A helical minibinder against a TetR/AcrR family regulator

How does a small protein hold on to a surface where greasy side chains lie among charged ones? That was the problem posed by this site on a TetR/AcrR family transcriptional regulator from Cyanophyceae. Covering its methionines and phenylalanine meant also accommodating nearby acids, bases and amides. All structures and outcomes here were computed, and none was confirmed by experiment.

The target sequence: MVRAKTSVNKVKEKASKGRAKTESPRETSSEKAEQILQGAMAEFLAHGYAATSMDRVASAAKVSKATVYSYFQDKEALFTALVEQLAEENFQFIFNDKMIEGEPKVVLRRLGTTLLNQILTEPDHLTFIRLMIGESARFPNLAKTFIRCITKPGIERLTEYLANCPQLNIPDPEAAARIFLGSVIYYVQLQEMMHGKEIMPMESERLIDSLVHLLLSSK

The starting binder, 88 residues long: SADDILKMYQKLKKKLMKKAEKMAEKLMKKAEKDDDDDDDDDDDDDDDGDGGDEDKAEKRPIRLNALKVIIRMRMRRQLRKVYQQLLQ

Computed backbone of the complex, before any changes:
């Protein structure tokens, strides 16, 4: 859910603008907030968090600075909204009823492959994650937001799956989930973010197949 | 099957992301045309304008990379809607 002021009213007339978009406040507000978030993502990816300004976000989104502030109080609110949007989109993509059906070997391989190939290595996602890690010491609240919105729910959901899977007998489902997700995440960090594929390449299928094998063998 | 759905999604995503790149380039060419149409006789590239000031950044044309990000975000949203329908 967007944390902007979405309860717009018909009095949001700007002396200079008077745009027709103010006549449908709720739909226009939702679309306007999304437009702003798209501009914010583009600016964060290009310049990093510290160097991005609300002015640049407004320019990239093609809205006034006043409009940006009417939806988002500051840069941190923009970043949080982007993380929440990313979390919602990716969580439903990976953890839906159809994707977790079947034998655990097939399900775990699908989850690992999907996380790696469809989420973590998407160019904009890869750049966003690299940016968040690089900014984390300077801006610990950004990192905490990412953990709260993405990492923690992801670990919890996989933990629940492992704990409740009738064919598995894993002694510590949370630790197993952290090992599985952590290994896939580190693979991407090493191969793609640190350019390790140019020095010590490994095909992703080897990693995922080995993870699934080890997890299923550890009963 | 879930694996068939994911294969269809990946194929469609590749096609749409390539389309997004082309769309962003086409839109940038239109923006350059507008600049060429109203350029002065000396529209050379030496306009260092020293518009490095932050105030002038508000009036800059959108960058190609930024436009690519925006269009990709919109296409991913469309892809996710298609994906949810395929899961039905």
């Amino acid at each position: 859910m967007v944390r902007a002021k979405t309860s717009v009213n018909k009095v949001k007339e700007k002396a200079s603008k008077g745009r027709a978009k103010t006549e449908s406040p709720r739909e226009t507000s939702s679309e306007k907030a999304e437009q702003i978030l798209q501009g914010a993502m583009a600016e964060f990816l290009a310049h990093g968090y510290a160097a991005t300004s609300m002015d640049r976000v407004a320019s990239a989104a093609k809205v006034s600075k006043a409009t940006v502030y009417s939806y988002f109080q500051d840069k941190e609110a923009l970043f949080t909204a982007l993380v929440e949007q990313l979390a919602e989109e990716n969580f439903q993509f990976i953890f839906n009823d159809k994707m977790i059906e079947g034998e655990p070997k097939v399900v775990l391989r699908r989850l690992g492959t999907t996380l790696l190939n469809q989420i973590l290595t998407e160019p904009d996602h890869l750049t966003f994650i690299r940016l968040m890690i690089g900014e984390s010491a300077r801006f610990p609240n950004l990192a905490k937001t990412f953990i709260r919105c993405i990492t923690k729910p992801g670990i919890e959901r996989l933990t629940e799956y492992l704990a409740n899977c009738p064919q598995l007998n894993i002694p510590d489902p949370e630790a197993a989930a952290r090992i599985f997700l952590g290994s896939v995440i580190y693979y991407v960090q090493l191969q793609e973010m640190m350019h390790g594929k140019e020095i010590m390449p490994m095909e992703s299928e080897r990693l995922i197949d080995s993870l699934v094998h080890l997890l299923l063998s550890s009963k | 099957s879930a694996d068939d759905i994911l294969k269809m999604y990946q194929k469609l995503k590749k096609k749409l992301m390539k389309k997004a790149e082309k769309m962003a380039e086409k839109l940038m060419k239109k923006a350059e045309k507008d600049d060429d149409d109203d350029d002065d006789d000396d529209d050379d590239d030496d306009d260092d304008g020293d518009g490095g000031d932050e105030d002038k950044a508000e009036k800059r044309p959108i960058r190609l990379n930024a436009l690519k990000v925006i269009i990709r975000m919109r296409m991913r949203r469309q892809l996710r809607k298609v994906y949810q329908q395929l899961l039905q």

The binder's first helix lay against the target's Phe93, Met99 and Arg110. Its second ran from the target's Met41 and Ala42 past Asp124 and back to Phe93. Throughout, replaced residues belong to the binder, and the partners they touch belong to the target.

1. We begin with glutamine in place of Ala2 and Arg60, arginine in place of Ile70, and valine in place of Arg74. Ala2 had rested on Lys98, Met99 and Arg110, Ile70 and Arg74 on Gln38, while Arg60 only grazed the target. The variant was predicted to bind far less strongly than the starting design. Gln2 reached the Lys98 backbone but left Met99, Val74 could not keep the hydrogen bond to Gln38, and the binder shifted. Either loss may have mattered.

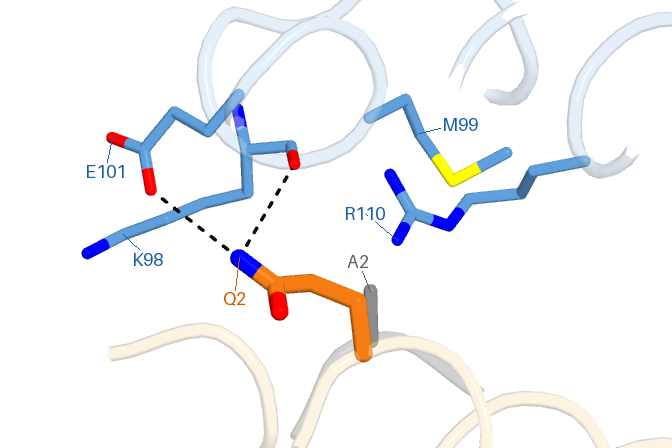
Glutamine in place of Ala2 near Lys98, Met99 and Arg110, with the old side chain gray, the new one orange and target residues blue. These views use one predicted model apiece and draw its polar contacts as dashes; the text follows the consensus of the predictions, so the two can differ.

2. Next came phenylalanine in place of Ile5 and leucine in place of Ala57 and Val69. Only Val69 had been well engaged, against Met41, Ala42, Leu45 and Asp124. Per the model, affinity probably fell sharply. Leu69 kept those partners, so the contacts offer no clear explanation, although the altered pose might reflect crowding by the longer side chain.

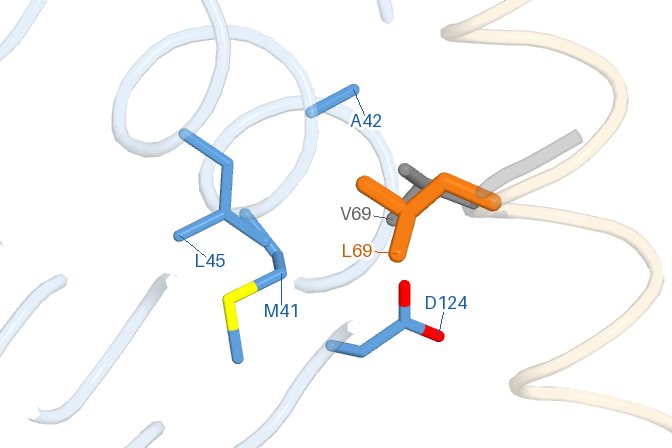
Leucine in place of Val69, with the target's Met41, Ala42 and Leu45.

3. This variant had alanine in place of Leu6, phenylalanine in place of Ile70, and serine in place of Arg80. Leu6 had covered Phe93, Met99 and Arg110, Ile70 had met Gln38, and Arg80 had touched Glu89, Asn90 and Phe93. Predicted binding weakened. Phe70 added Gly39, but Ser80 kept only Glu89 and Ala6 scarcely reached Met99. Uncovering that hydrophobic patch was a plausible cost.

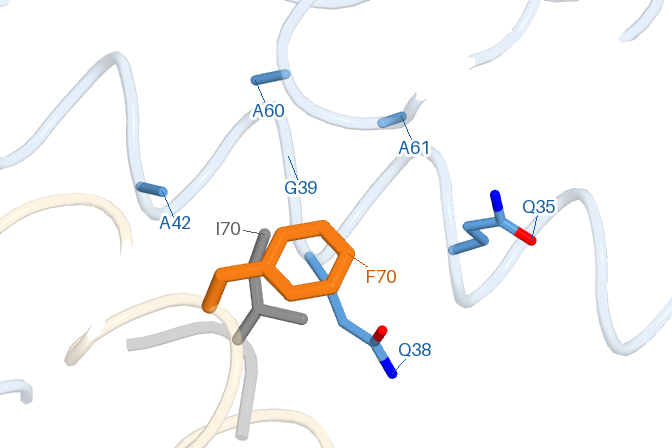
Phenylalanine in place of Ile70, with the target's Gln38 and Gly39.

4. Now consider isoleucine in place of Ala2, histidine in place of Tyr9, arginine in place of the loop's Asp42, and methionine in place of Tyr83. Ala2 had touched Lys98, Met99 and Arg110, Tyr9 Phe93 and Gln118, and Tyr83 Phe93 and Met99; Asp42 had no partner. The variant was predicted to bind more strongly and became the best design so far, with all four replacements carried forward. Ile2 brought more hydrocarbon to the same partners, and His9 hydrogen-bonded to Gln118. Either may have offset Met83's fainter contact with Phe93.

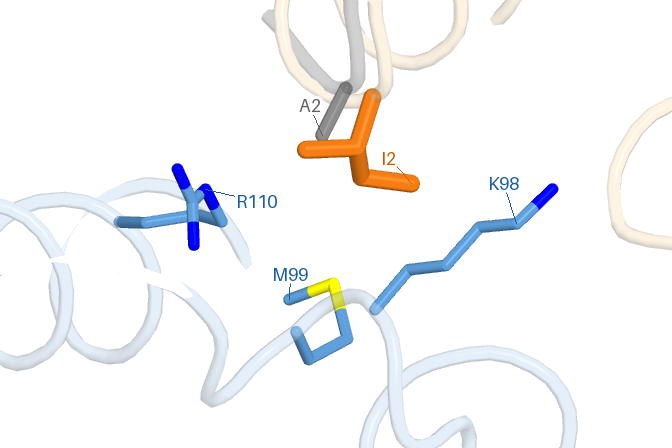
Isoleucine in place of Ala2, with the target's Lys98, Met99 and Arg110.

5. Then came serine in place of Ile2, leucine in place of Lys13 and Ala57, and tyrosine in place of Ile70. Ile2 had sat at the Met99 patch, Lys13 against Gln118 and Glu122, and Ile70 against Gln38; Ala57 was peripheral. Modelled affinity dropped steeply. Tyr70 added Gly39, Leu13 lost a hydrogen bond to Gln118, and Ser2 traded its packing for one to the Lys98 backbone. As with glutamine, a polar residue at position 2 seemed a poor substitute for hydrophobic contact.

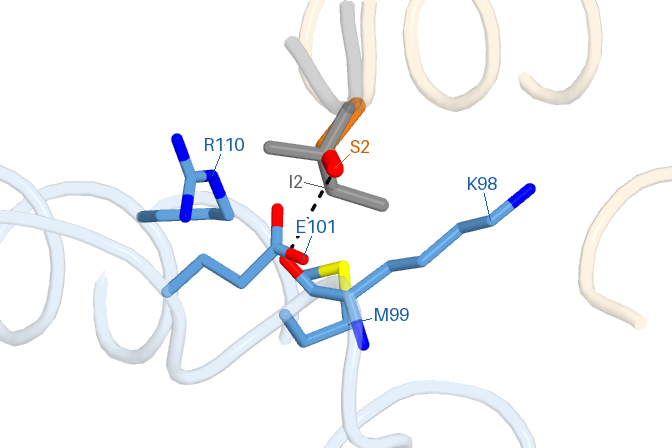
Serine in place of Ile2, with the target's Lys98, Met99 and Arg110.

6. This variant put proline in place of Asp53, glutamine in place of Arg74 and Arg76, and alanine in place of Arg80. Asp53 had been free in the loop, Arg74 hydrogen-bonded to Gln38, Arg76 paired with Glu122 and Asp124, and Arg80 against Glu89. Predicted binding was essentially unchanged, so the best design so far stood. Gln74 and Ala80 kept their partners, while Gln76 found hydrogen bonds to Glu89 and Asn90, perhaps compensating for the lost salt bridges.

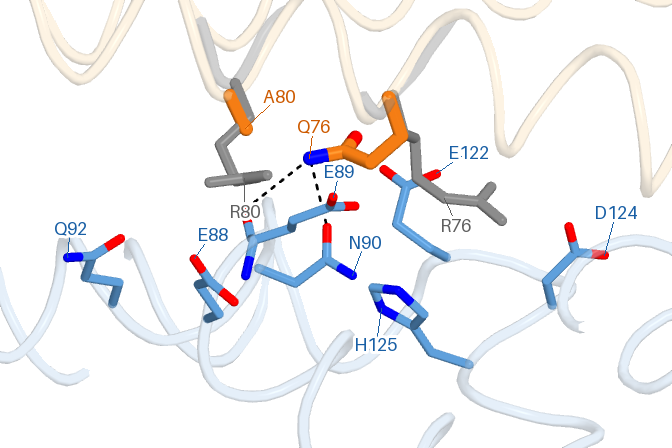
Glutamine in place of Arg76 and alanine in place of Arg80, with the target's Glu89, Asn90, Glu122 and Asp124.

7. Take aspartate in place of Leu6, asparagine in place of Asp48, alanine in place of Val69, and phenylalanine in place of Arg80. Leu6 and Val69 had covered the Met99 and Met41 patches, Arg80 had met Glu89, and Asp48 had no partner. The variant was predicted to bind far less strongly. Phe80 added Glu88, but Asp6 exchanged Phe93 and Arg110 for a hydrogen bond to Thr114, and Ala69 withdrew from Met41 and Ala42. Thinning both hydrophobic contacts at once was the likely cause.

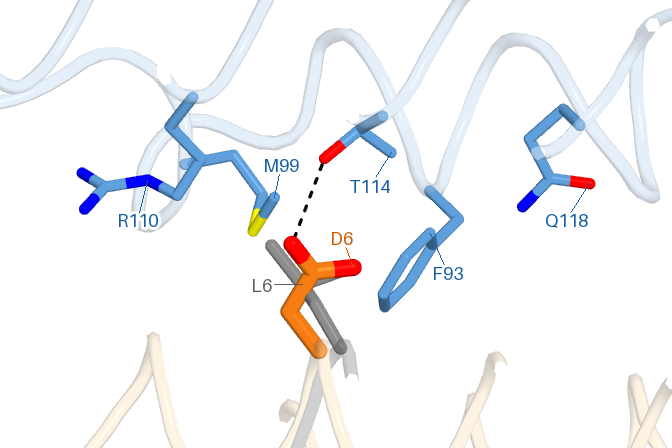
Aspartate in place of Leu6, with the target's Phe93, Met99 and Thr114.

8. Next were threonine in place of His9, isoleucine in place of Arg63, and lysine in place of Arg76. His9 had engaged Phe93 and Gln118, Arg63 Glu43 and His47, and Arg76 Glu122 and Asp124. Per the model, affinity probably declined. Thr9 hardly reached its partners, Ile63 had none, and Lys76 paired with Glu122 alone. With contacts lost at every replaced position, the blame could not be assigned.

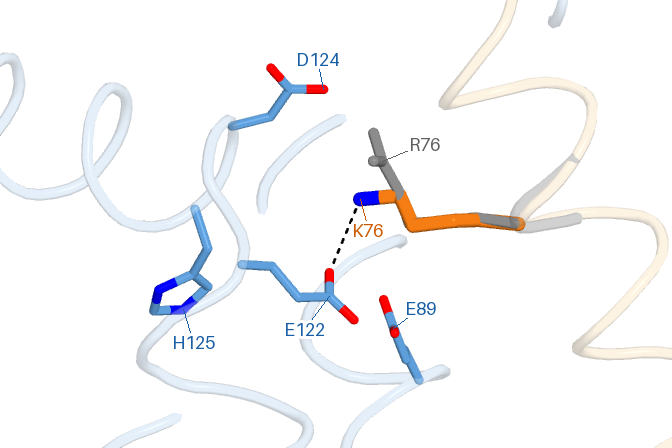
Lysine in place of Arg76, with the target's Glu122 and Asp124.

9. Here we had glycine in place of Asp48, alanine in place of Val69 and Leu87, and arginine in place of Gln88. Val69 had covered the Met41 patch and Leu87 Phe93; Leu87 and Gln88 had made backbone hydrogen bonds with Lys98, and Asp48 was free. Predicted binding was greatly weakened. Ala69 again fell short of Met41, Ala87 left Phe93, and Arg88 only brushed Lys98. Alanine was probably too small for these hydrophobic surfaces.

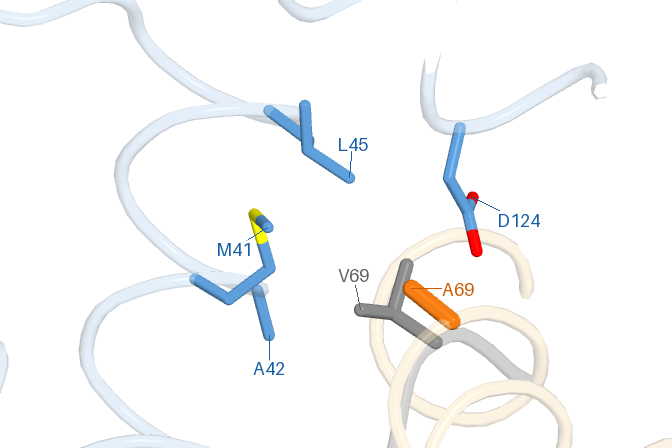
Alanine in place of Val69, with the target's Met41, Ala42 and Leu45.

10. This variant carried histidine in place of Asp3, glutamate in place of Ala66, and phenylalanine in place of Leu87. Asp3 had paired with Arg110, Ala66 had grazed Ala42, and Leu87 had met Phe93 and Lys98. It was predicted to bind less strongly than the best design so far. His3 lost the salt bridge, and Phe87 kept only Phe93. Glu66 hydrogen-bonded to His47 but sat beside the like-charged Glu43, so electrostatics may have suffered in both helices.

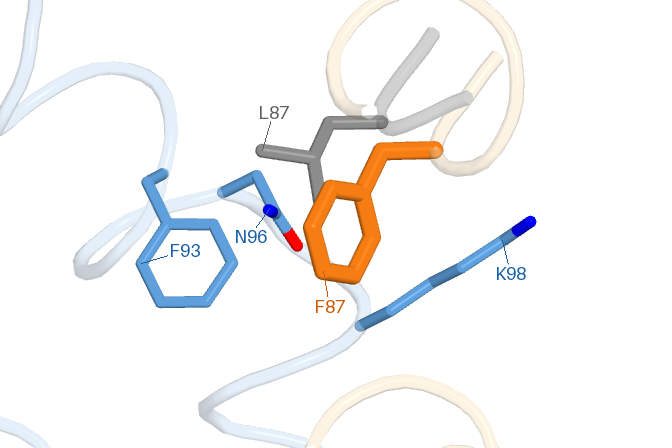
Phenylalanine in place of Leu87 near the target's Phe93 and Lys98, with the old binder laid onto the new pose.

11. Then came tyrosine in place of His9, alanine in place of Asp55, threonine in place of Val69, and phenylalanine in place of Arg80. His9 had touched Phe93 and Gln118, Asp55 the target's Ala66, Val69 the Met41 patch, and Arg80 Glu89. Modelled affinity hardly moved, and nothing was retained. Tyr9 kept Phe93, Ala55 lost contact, and Phe80 added Glu88 and Gln92. Thr69 still covered Met41 and Ala42, suggesting that valine's size and branching mattered more than strict hydrophobicity.

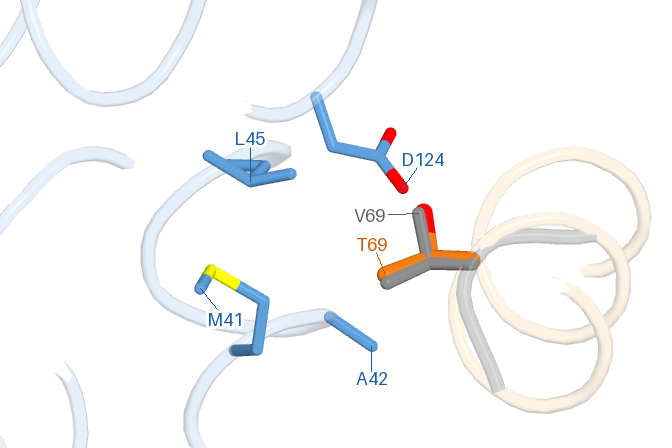
Threonine in place of Val69, with the target's Met41, Ala42 and Leu45.

12. Consider alanine in place of Arg77 and Gln84, and isoleucine in place of Leu87. Arg77 had lain on Glu34, Gln84 had skimmed Gln92, and Leu87 had met Phe93 and Lys98. Predicted binding was about level, leaving the best design so far in place. Ile87 packed against Gln92 and Phe93, while Ala77 lost contact and the shifted first helix gave up its hydrogen bonds to Gln118. Those interactions seemed dispensable in this pose.

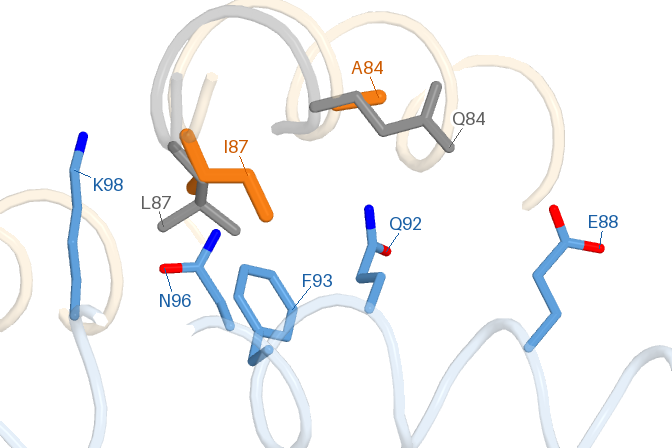
Isoleucine in place of Leu87 and alanine in place of Gln84, with the target's Gln92 and Phe93.

13. This variant had histidine in place of Ile2, lysine in place of Arg74 and Arg77, and glutamine in place of Arg76. Ile2 had covered the Met99 patch, Arg74 Gln38, Arg76 Glu122 and Asp124, and Arg77 Glu34. It was predicted to bind far less strongly. The lysines kept their partners, but His2 touched only Lys98, and Gln76 met Glu122 without its earlier hydrogen bonds. Since glutamine at 76 had been tolerated before, position 2 was the stronger suspect.

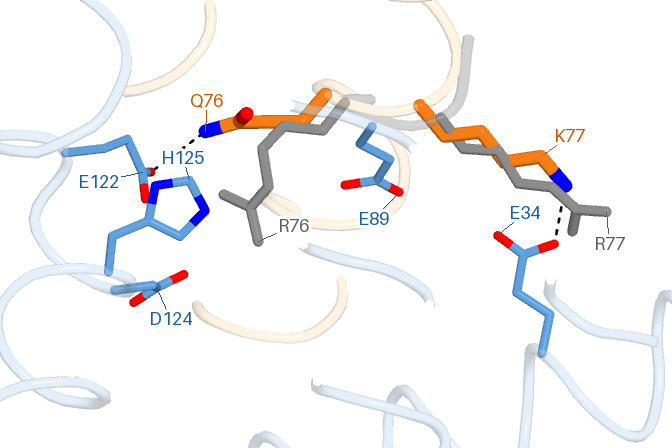
Glutamine in place of Arg76 and lysine in place of Arg77, with the target's Glu34, Glu122 and Asp124.

14. Next came alanine in place of Lys29, glycine in place of Asp53, and lysine in place of Ala66. The first two had no steady partners, and Ala66 had just reached Ala42. Per the model, affinity probably rose, and all three were carried into the new best design so far. Lys66 lay along Ala42, Ala46 and His47, hydrogen-bonded to His47, and took over the Glu43 salt bridge from the binder's Arg63. Given the earlier glutamate result, positive charge likely suited this spot despite the nearby Arg56, although Lys66 was never tested alone.

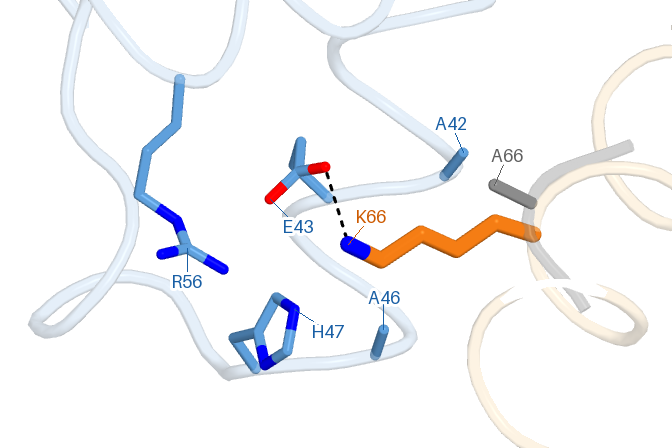
Lysine in place of Ala66, with the target's Ala42, Glu43, His47 and Arg56.

15. Now take tyrosine in place of His9, valine in place of Ile62, and isoleucine in place of Arg77. His9 had engaged Phe93 and Gln118, Ile62 had brushed Ala46 and His47, and Arg77 had paired with Glu34. Predicted binding stayed about the same, and none was kept. Tyr9 held only Phe93, Val62 remained marginal, and Ile77 touched Glu34 without a salt bridge. Again, neither lost polar interaction appeared essential.

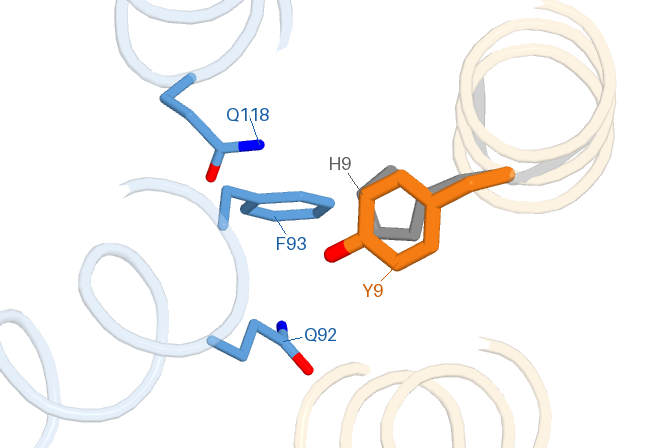
Tyrosine in place of His9, with the target's Phe93 and Gln118.

The best design overall was variant 14, which included the replacements from variant 4 and had a confidently predicted interface.

Its sequence: SIDDILKMHQKLKKKLMKKAEKMAEKLMAKAEKDDDDDDDDRDDDDDDGDGGGEDKAEKRPIRLNKLKVIIRMRMRRQLRKVMQQLLQ

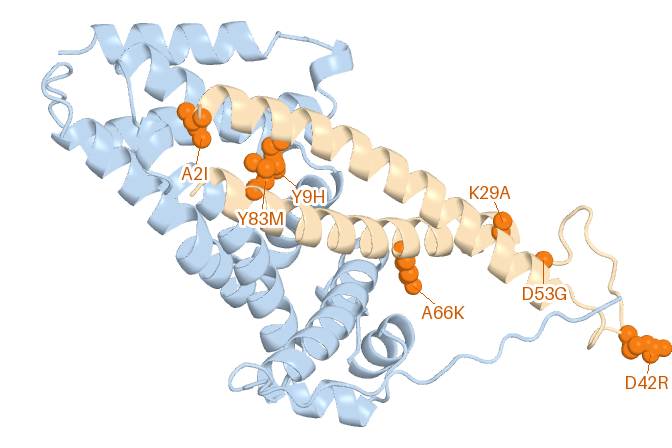
The final complex, with the target pale blue, the binder pale orange, and side chains that differ from the start as orange spheres.

What, then, does this target want? Because replacements always came in groups, the answers are inferences. The predictions favored aliphatic residues on the target's Met99 patch, namely the binder's Ile2 and Leu6, with Asp3 facing the target's Arg110. The target's Phe93 was best served by a histidine or tyrosine ring at binder position 9 and leucine or isoleucine at 87. Binder position 69 called for a compact branched residue, valine or threonine, against the target's Met41 and Ala42, and position 66 for lysine toward its Glu43 and His47. The binder's Ile70, Arg72 and Met73 completed that face, though the latter two were never varied, while positions 77 and 80 were more permissive. The predictions argued against polar residues at 2, alanine or aspartate at 6, alanine or leucine at 69, larger residues at 70, and an acid at 66.